The starting design is a 124-residue nanobody (VHH) modelled against an archaeal PRC-barrel domain-containing protein. All structures and binding outcomes here are computed predictions, not measurements.

Target sequence: MDKEQVRMAIFGREILGNVVVDRTGAVMGSLIDLSFDLNTGLISELLVEVEAGLDPSALPFEHAGRSVKIPGTAVARIAENIHLNV

Starting design: QVQLVESGGGLVQAGGSLRLSCAASRRLSDFAGMAWFRQAPGKEREFVAKIFIVNDKTTYGDSVKGRFTISRDKGKNTVYLQMDSLKPEDTAVYYCAARLSLAGTGSPESFDYWGQGTQVTVSS

Structure prediction before any mutation:
Amino acid sequence: MDKEQVRMAIFGREILGNVVVDRTGAVMGSLIDLSFDLNTGLISELLVEVEAGLDPSALPFEHAGRSVKIPGTAVARIAENIHLNV
Amino acid sequence: QVQLVESGGGLVQAGGSLRLSCAASRRLSDFAGMAWFRQAPGKEREFVAKIFIVNDKTTYGDSVKGRFTISRDKGKNTVYLQMDSLKPEDTAVYYCAARLSLAGTGSPESFDYWGQGTQVTVSS
């Protein structure tokens, strides 16, 4: 096993396709894309393809088709999965 | 180890108002959402209203939209249902429910914890 490296930053393409889970560890879907605030450069939203079996319209987030836009402020941490604070 | 306790039910004349309370034994921020359901004798349990804790987004069953309001106090472990313009068909046992996860539907099986219910009776 490789020694775990402490990382302070990651490139966006390294996390595309990664699983997004809520506070309980339940799978919400997979990351499709990130959006950025053009004034600050901060992540504005995560574009997430919702897990099969979940109804995007039943979630509290704006949706289009099978995708939802999750505010960047809802991210608690990024590790193997993207963990939401919700 | 979560308890939900409803209160505020009772007898009221048609056109009247009631406010139900649901006290949770845990912080509301531990849940993804809270909801009210109701069940009249011989009927299936019916969705009334829900609130998502992350952004206070609310949704309502069609039969109560415009008359009922779900809310909560930030900093309290309490969810409310303000019921206005009550009708005899609103007569039911009202249940508070909480869900841990956003994963699932708005149907009863998506909710992990349930209160014992409080009776609301609307006389004509």

Numbering runs sequentially along each chain, without an antibody scheme. The binder sits mostly on target loops. In CDR3, L102 lies against the hydrophobic target residues M28, P60, F61 and V86, and its backbone hydrogen-bonds to target D22. On either side, binder S101 also bonds to D22 and binder A103 touches target L54.

CDR2 gathers around target P60. Binder F52, V54 and K57 rest against it, with F52 also reaching target L59 and V54 reaching target V86, while binder N55 hydrogen-bonds to the proline's backbone. In CDR1, S29 makes a backbone hydrogen bond to target R23. Each mutant edits the working design, the best binder up to that point.

## Mutant 1: A103V

With A103V in place, predicted binding is stronger than for the starting design. Alanine at this CDR3 position reaches only target L54, whereas valine also meets target A26 and M28. Its two extra methyl groups probably cover hydrophobic surface that alanine leaves open. V103 enters the working design.

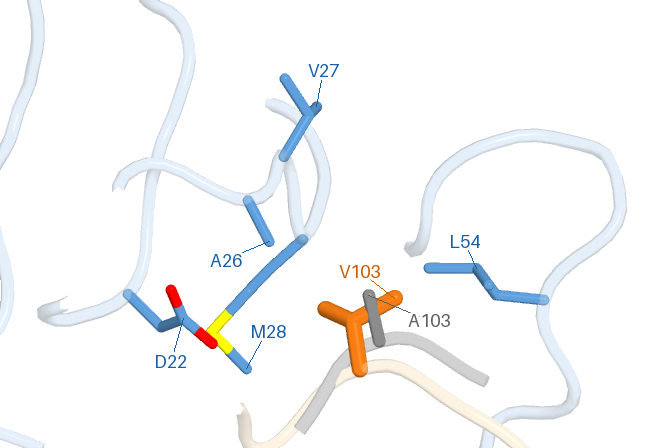
A103V beside target D22, A26, V27, M28 and L54, with the old side chain in gray, the new one in orange and target residues in blue. These views use one predicted model apiece and draw its polar contacts as dashes; some don't hold up in repeat predictions, and the text doesn't count them.

## Mutant 2: F31L

The F31L mutant brings no real gain or loss in predicted binding. Phenylalanine and leucine both just graze target R23 from CDR1, so the aromatic ring seems to offer little that a smaller hydrophobic group cannot. The working design keeps F31.

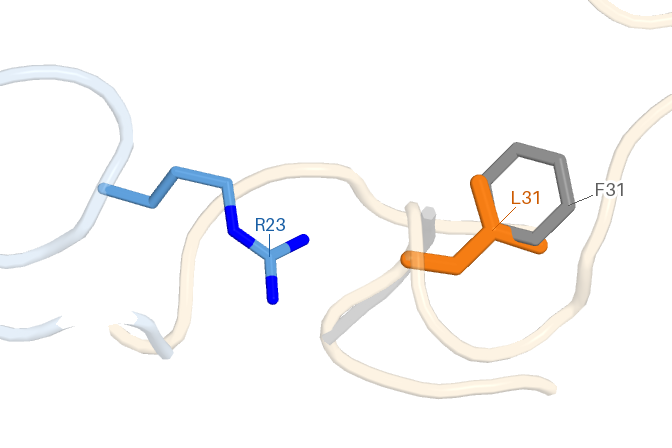
F31L beside target R23.

## Mutant 3: S101T

As for S101T, the binder is predicted to hold the target far more loosely. In the working design, S101 hydrogen-bonds to target D22 and lies against target T24; with threonine, the binder cannot be placed reliably. Threonine retains a hydroxyl, so the likely trouble is its added methyl, which may crowd the site or turn the hydroxyl away. S101 stays.

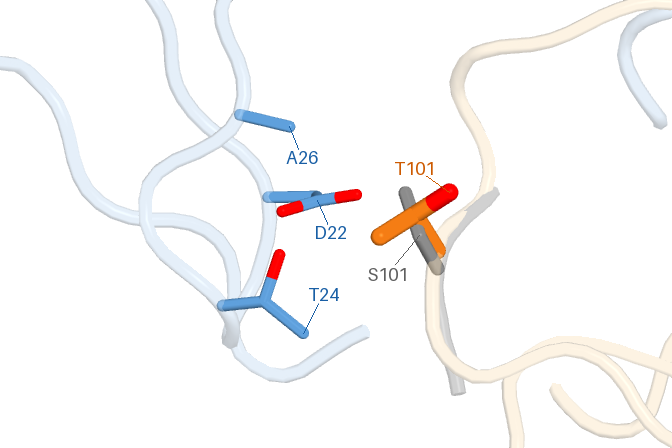
S101T with target D22, T24 and A26.

## Mutant 4: F52S

F52S, compared with the working design, is predicted to reduce affinity sharply. The CDR2 phenylalanine covers target L59 and P60, a nonpolar surface well suited to an aromatic ring. Small, polar serine presumably leaves it bare, although the mutant's placement is too uncertain to show new contacts. The edit is dropped.

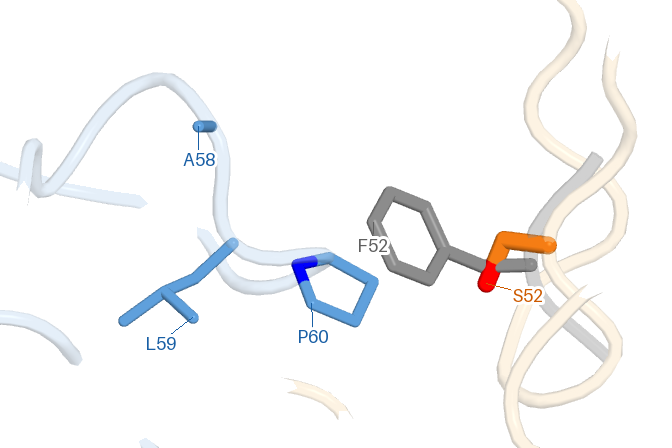
F52S with target A58, L59 and P60.

## Mutant 5: S101K

With S101K on the binder, computed affinity falls far below that of the working design, and no dependable complex emerges. Lysine might seem a natural partner for the acidic target D22, but it is probably too long for the space where serine bonds to D22 and touches target T24. Serine is retained.

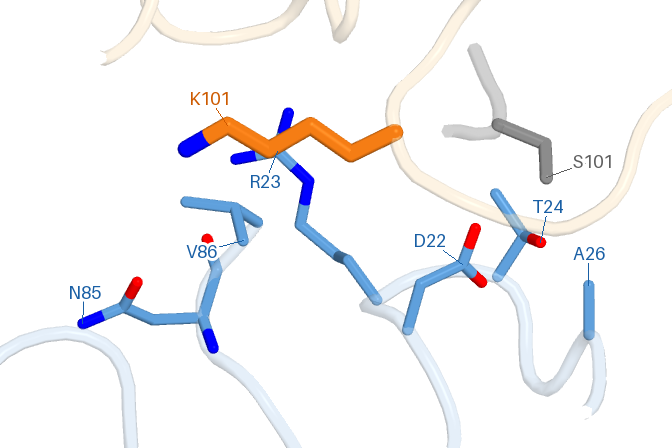
S101K laid onto the earlier design's pose, with target D22, R23, T24, A26, N85 and V86.

## Mutant 6: S101D + G104H

Carrying S101D + G104H, the binder is predicted to bind far worse than the working design, and its position becomes uncertain. Aspartate would replace a hydrogen-bond donor with a negative charge beside target D22. Histidine adds bulk in CDR3 where glycine only brushes target A58. Either could be responsible, and neither is kept.

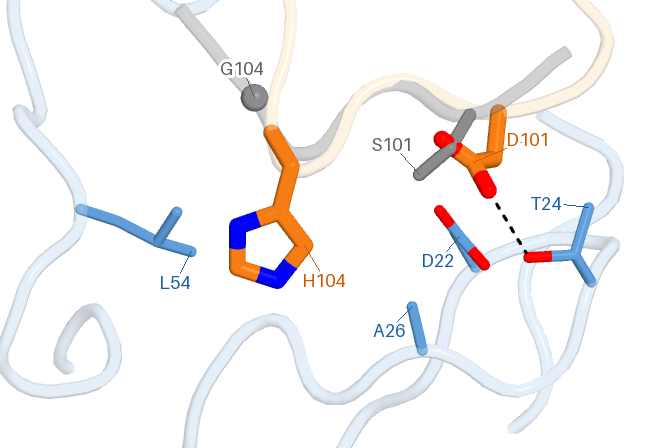
S101D + G104H with target D22, T24, A26 and L54.

## Mutant 7: K57I + L100H

With K57I + L100H in place, modelled binding is far weaker, with no trustworthy arrangement of the complex. In the working design, K57 of CDR2 rests on target P60 and hydrogen-bonds to the backbone of target L59, while L100 of CDR3 scarcely reaches target T24. Isoleucine's side chain cannot hydrogen-bond, but histidine might also disturb CDR3, so the cause remains open. Both edits are dropped.

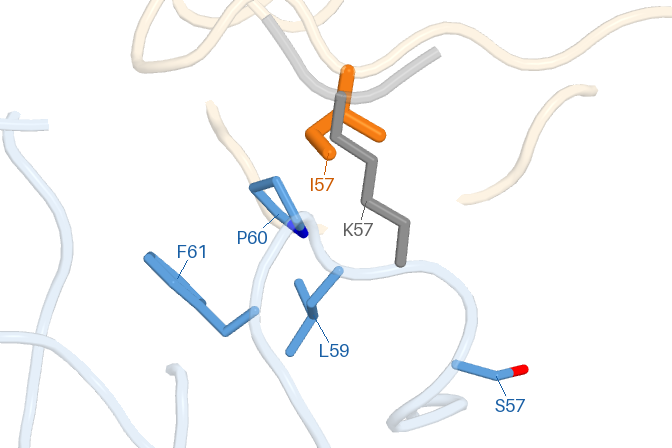
K57I with target S57, L59, P60 and F61.

## Mutant 8: F52W

The F52W mutant is a keeper, predicted to bind better than the working design. Phenylalanine touches target L59 and P60, while tryptophan holds only P60, so the gain does not come from reaching more residues. The broader ring may cover the proline more effectively. W52 is carried forward with V103.

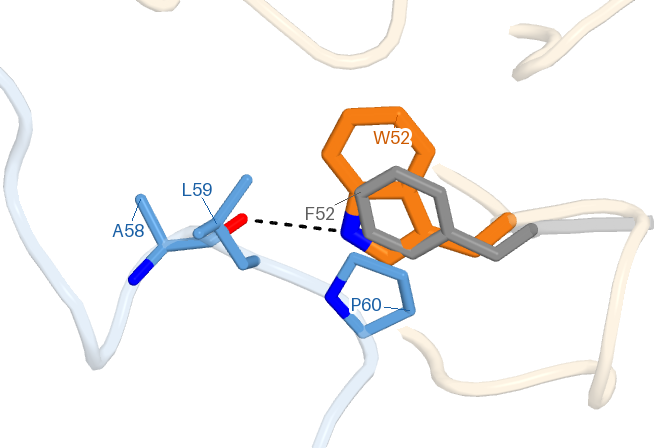
F52W beside target A58, L59 and P60.

## Mutant 9: W52H + K57Y

As for W52H + K57Y, the predicted grip is far looser, and the binder has no reliable placement. Both edits alter CDR2 residues that lean on target P60. Histidine offers a smaller, more polar ring than tryptophan, and tyrosine may be unable to reproduce lysine's bond to the target L59 backbone. Their effects cannot be separated, and the working design is unchanged.

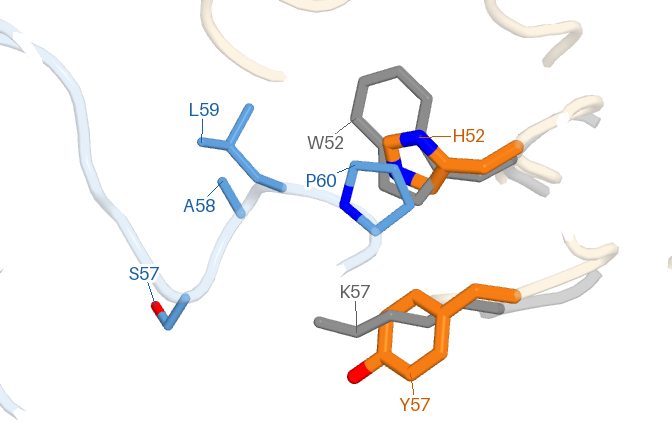
W52H + K57Y with target S57, A58, L59 and P60.

## Mutant 10: S101Y

S101Y, compared with the working design, is predicted to reduce affinity greatly, leaving the new contacts unresolved. Tyrosine carries its hydroxyl at the far end of a large ring, probably well beyond the spot from which serine bonds to target D22. As with threonine, having a hydroxyl is not enough. The edit is discarded.

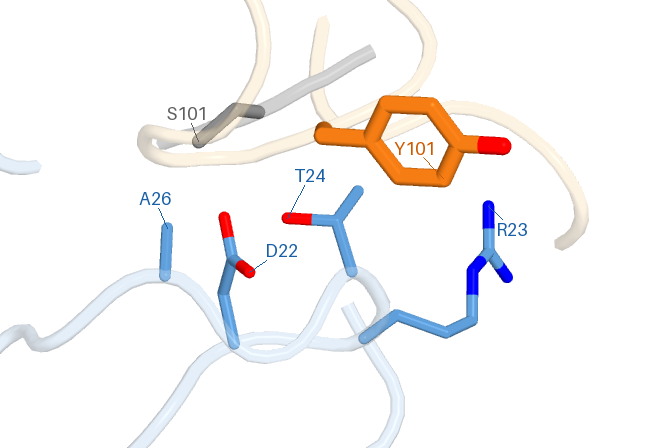
S101Y with target D22, R23, T24 and A26.

## Mutant 11: S29T + N55S

With S29T + N55S on the binder, computed affinity roughly matches the working design. T29 in CDR1 keeps the backbone hydrogen bond to target R23, and S55 in CDR2 bonds to the target P60 backbone as asparagine does. Preserving both links plausibly explains the even result. Neither edit is adopted.

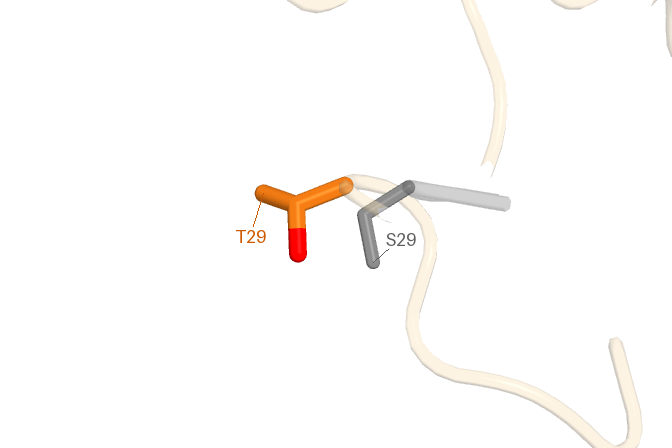
S29T, with no target residue near enough to be drawn.

## Mutant 12: S29D + G33A

Carrying S29D + G33A, the binder is predicted to bind better than the working design. Within CDR1, D29 keeps the backbone bond to target R23, and position 33 has no persistent target contact before or after. Elsewhere, binder W52 gains contact with target L59, while binder K57 loses its bond to that residue's backbone.

Aspartate may complement the positive charge of target R23, and alanine may steady the loop, but neither effect is isolated. Both edits join the working design.

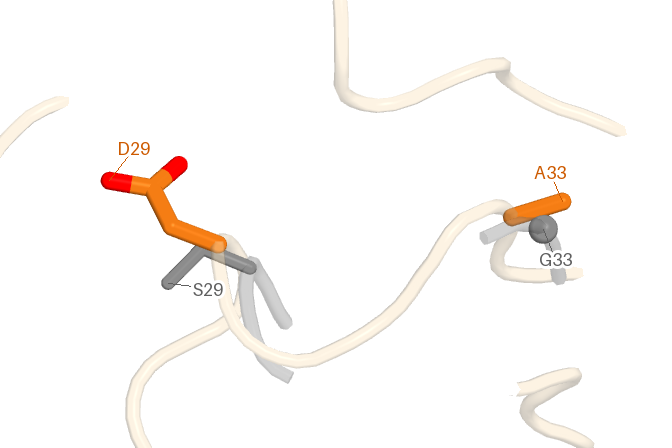
S29D + G33A, with no target residue close enough to appear.

## Mutant 13: W52F + G106N

With W52F + G106N in place, predicted binding is stronger than for the working design. The restored phenylalanine touches target L59 and P60, just as tryptophan now does, and binder K57 regains its bond to the L59 backbone. Position 106 in CDR3 makes no lasting target contact as either residue.

Tryptophan is favored as a lone edit in mutant 8, so this pair does not establish phenylalanine as the better ring. N106 may help indirectly, or the preference may have shifted with the CDR1 edits. Both F52 and N106 are carried forward.

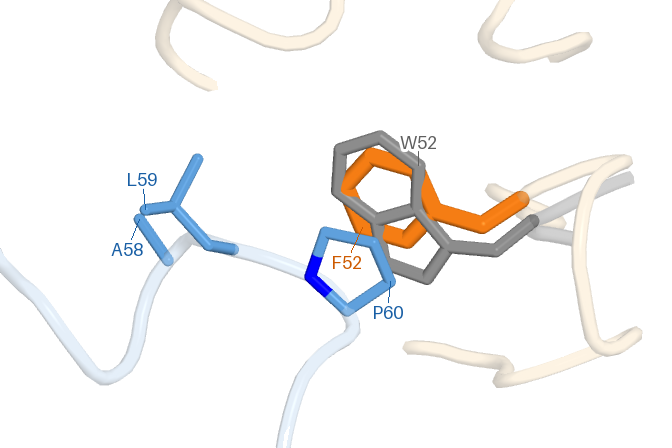
W52F beside target A58, L59 and P60.

## Mutant 14: D30E + L102R

The D30E + L102R mutant is one to drop: it is predicted to bind far worse and cannot be positioned with confidence. Binder L102 bonds to target D22 through the backbone and nestles among target D22, M28, P60, F61 and V86. Long, charged arginine looks ill suited to that largely hydrophobic site. However, D30 in CDR1 makes a backbone bond to target R23, and its replacement may contribute too.

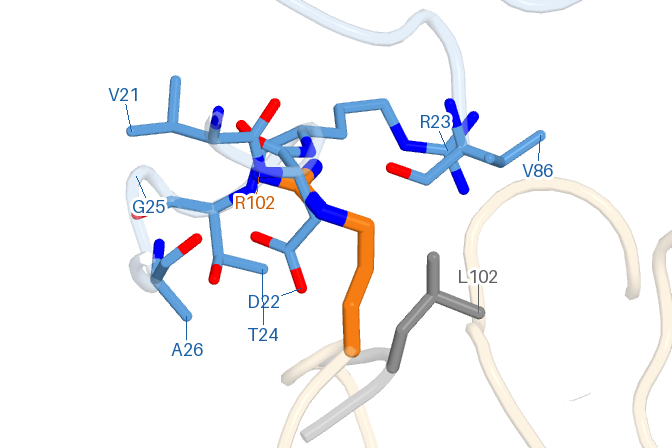
L102R laid onto the earlier design's pose, with target V21, D22, R23, T24, G25, A26 and V86.

## Mutant 15: N55V

As for N55V, the binder is expected to hold the target more loosely than the working design does. Valine touches target P60 but cannot make asparagine's hydrogen bond to its backbone. Nearby, binder V54 loses contact with P60 and binder K57 loses its bond to target L59. A polar residue at 55 appears to help seat CDR2, consistent with serine being tolerated in mutant 11. N55 stays.

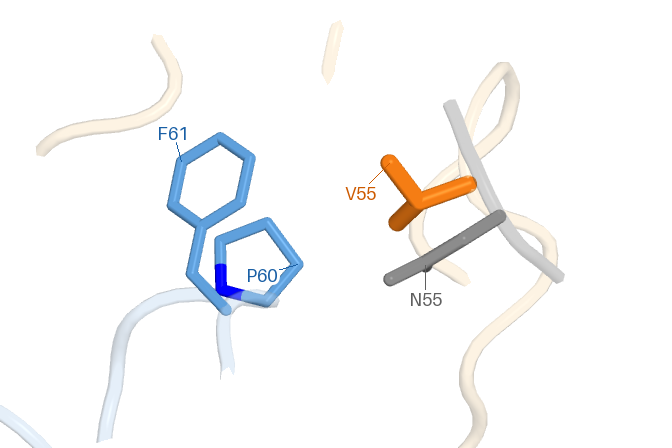
N55V with target P60 and F61.

## Mutant 16: F52I + S101K

F52I + S101K, compared with the working design, is predicted to cut affinity severely, with no credible binding geometry. Isoleucine removes the ring over target L59 and P60, and lysine replaces the serine bonded to target D22. S101K is already very damaging alone, so the pair says little about isoleucine at 52. Neither edit is kept.

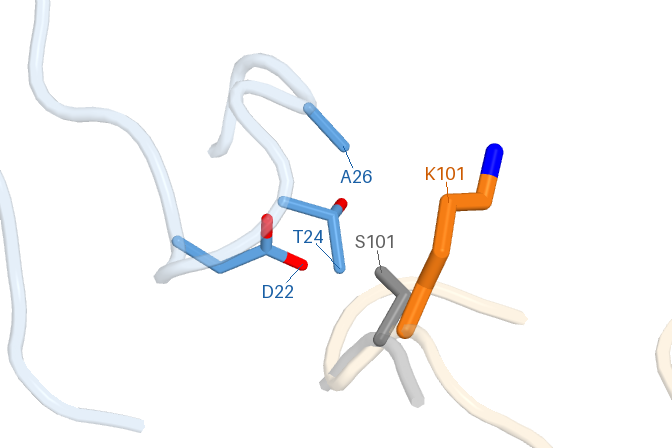
S101K with target D22, T24 and A26.

## Mutant 17: S101N

With S101N on the binder, modelled affinity is far lower than for the working design. Asparagine touches and hydrogen-bonds to target T24 in place of serine's bond to target D22, and binder V103 loses contact with target A26. The new bond apparently cannot substitute for the old one, and the larger side chain may nudge CDR3 out of position. S101 remains.

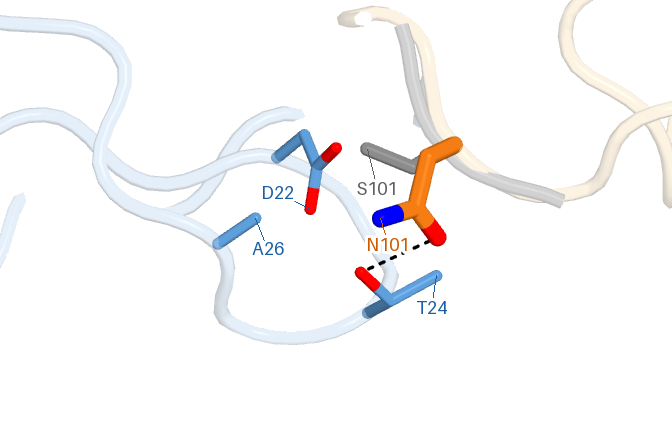
S101N beside target D22, T24 and A26.

## Mutant 18: G104S

Carrying G104S, the binder is predicted to bind far worse than the working design. Both residues only skim target A58, so the local contact does not explain the loss. Farther off, binder D30 loses its backbone bond to target R23, and binder V103 no longer meets target A26. Glycine may permit a CDR3 backbone shape that serine disfavors. The edit is dropped.

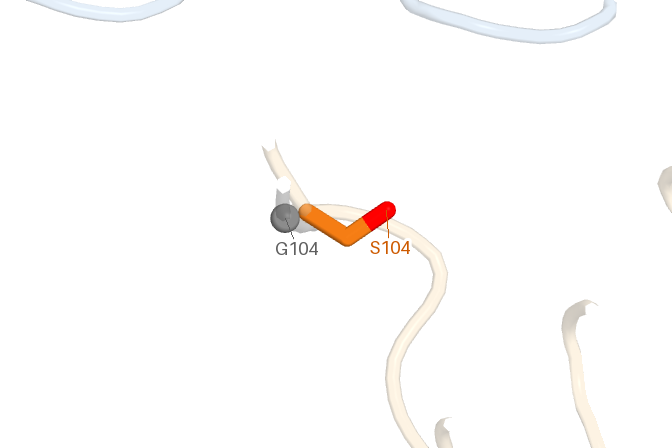
G104S, with no target residue near enough to be shown.

## The final design

The best design overall is mutant 13, which differs from the start by S29D + G33A + A103V + G106N. It is predicted to bind far better than the starting design, and its interface is modelled with confidence.

Final sequence: QVQLVESGGGLVQAGGSLRLSCAASRRLDDFAAMAWFRQAPGKEREFVAKIFIVNDKTTYGDSVKGRFTISRDKGKNTVYLQMDSLKPEDTAVYYCAARLSLVGTNSPESFDYWGQGTQVTVSS

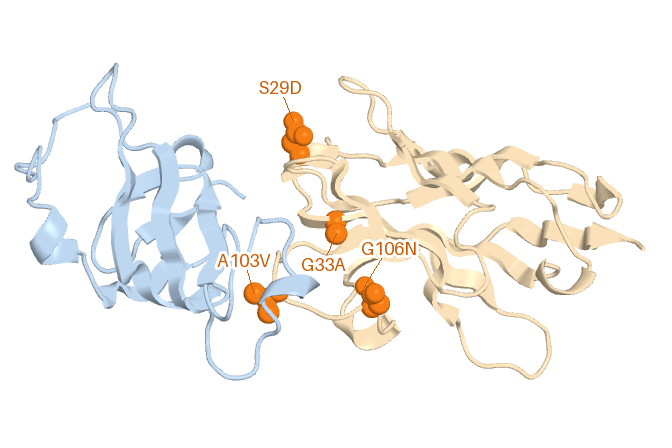
The whole final complex, with the target in pale blue, the binder in pale orange and side chains that differ from the start as orange spheres.

## What this target wants

In CDR3, the predictions favor serine at 101, bonded to target D22, followed by two aliphatic residues. Leucine at 102 covers target M28, P60, F61 and V86, while valine at 103 improves on alanine and ends up against target A26 and L54. Glycine is favored at 104, probably for loop shape.

In CDR2, they favor surrounding target L59 and P60 with a large aromatic ring at 52, either phenylalanine or tryptophan, and a small hydrogen-bond donor at 55. Binder V54 and K57 complete this patch, though neither is edited alone. CDR1 holds target R23 through backbone bonds at 29 and 30 and tolerates some variation at 29 and 31. Binder D29, A33 and N106 are supported only as members of paired edits.

The predictions argue most strongly against enlarging binder position 101, where threonine, asparagine, lysine and tyrosine each cost heavily. They also disfavor serine at 52 or 104, valine at 55 and, less certainly because it comes with another edit, arginine at 102.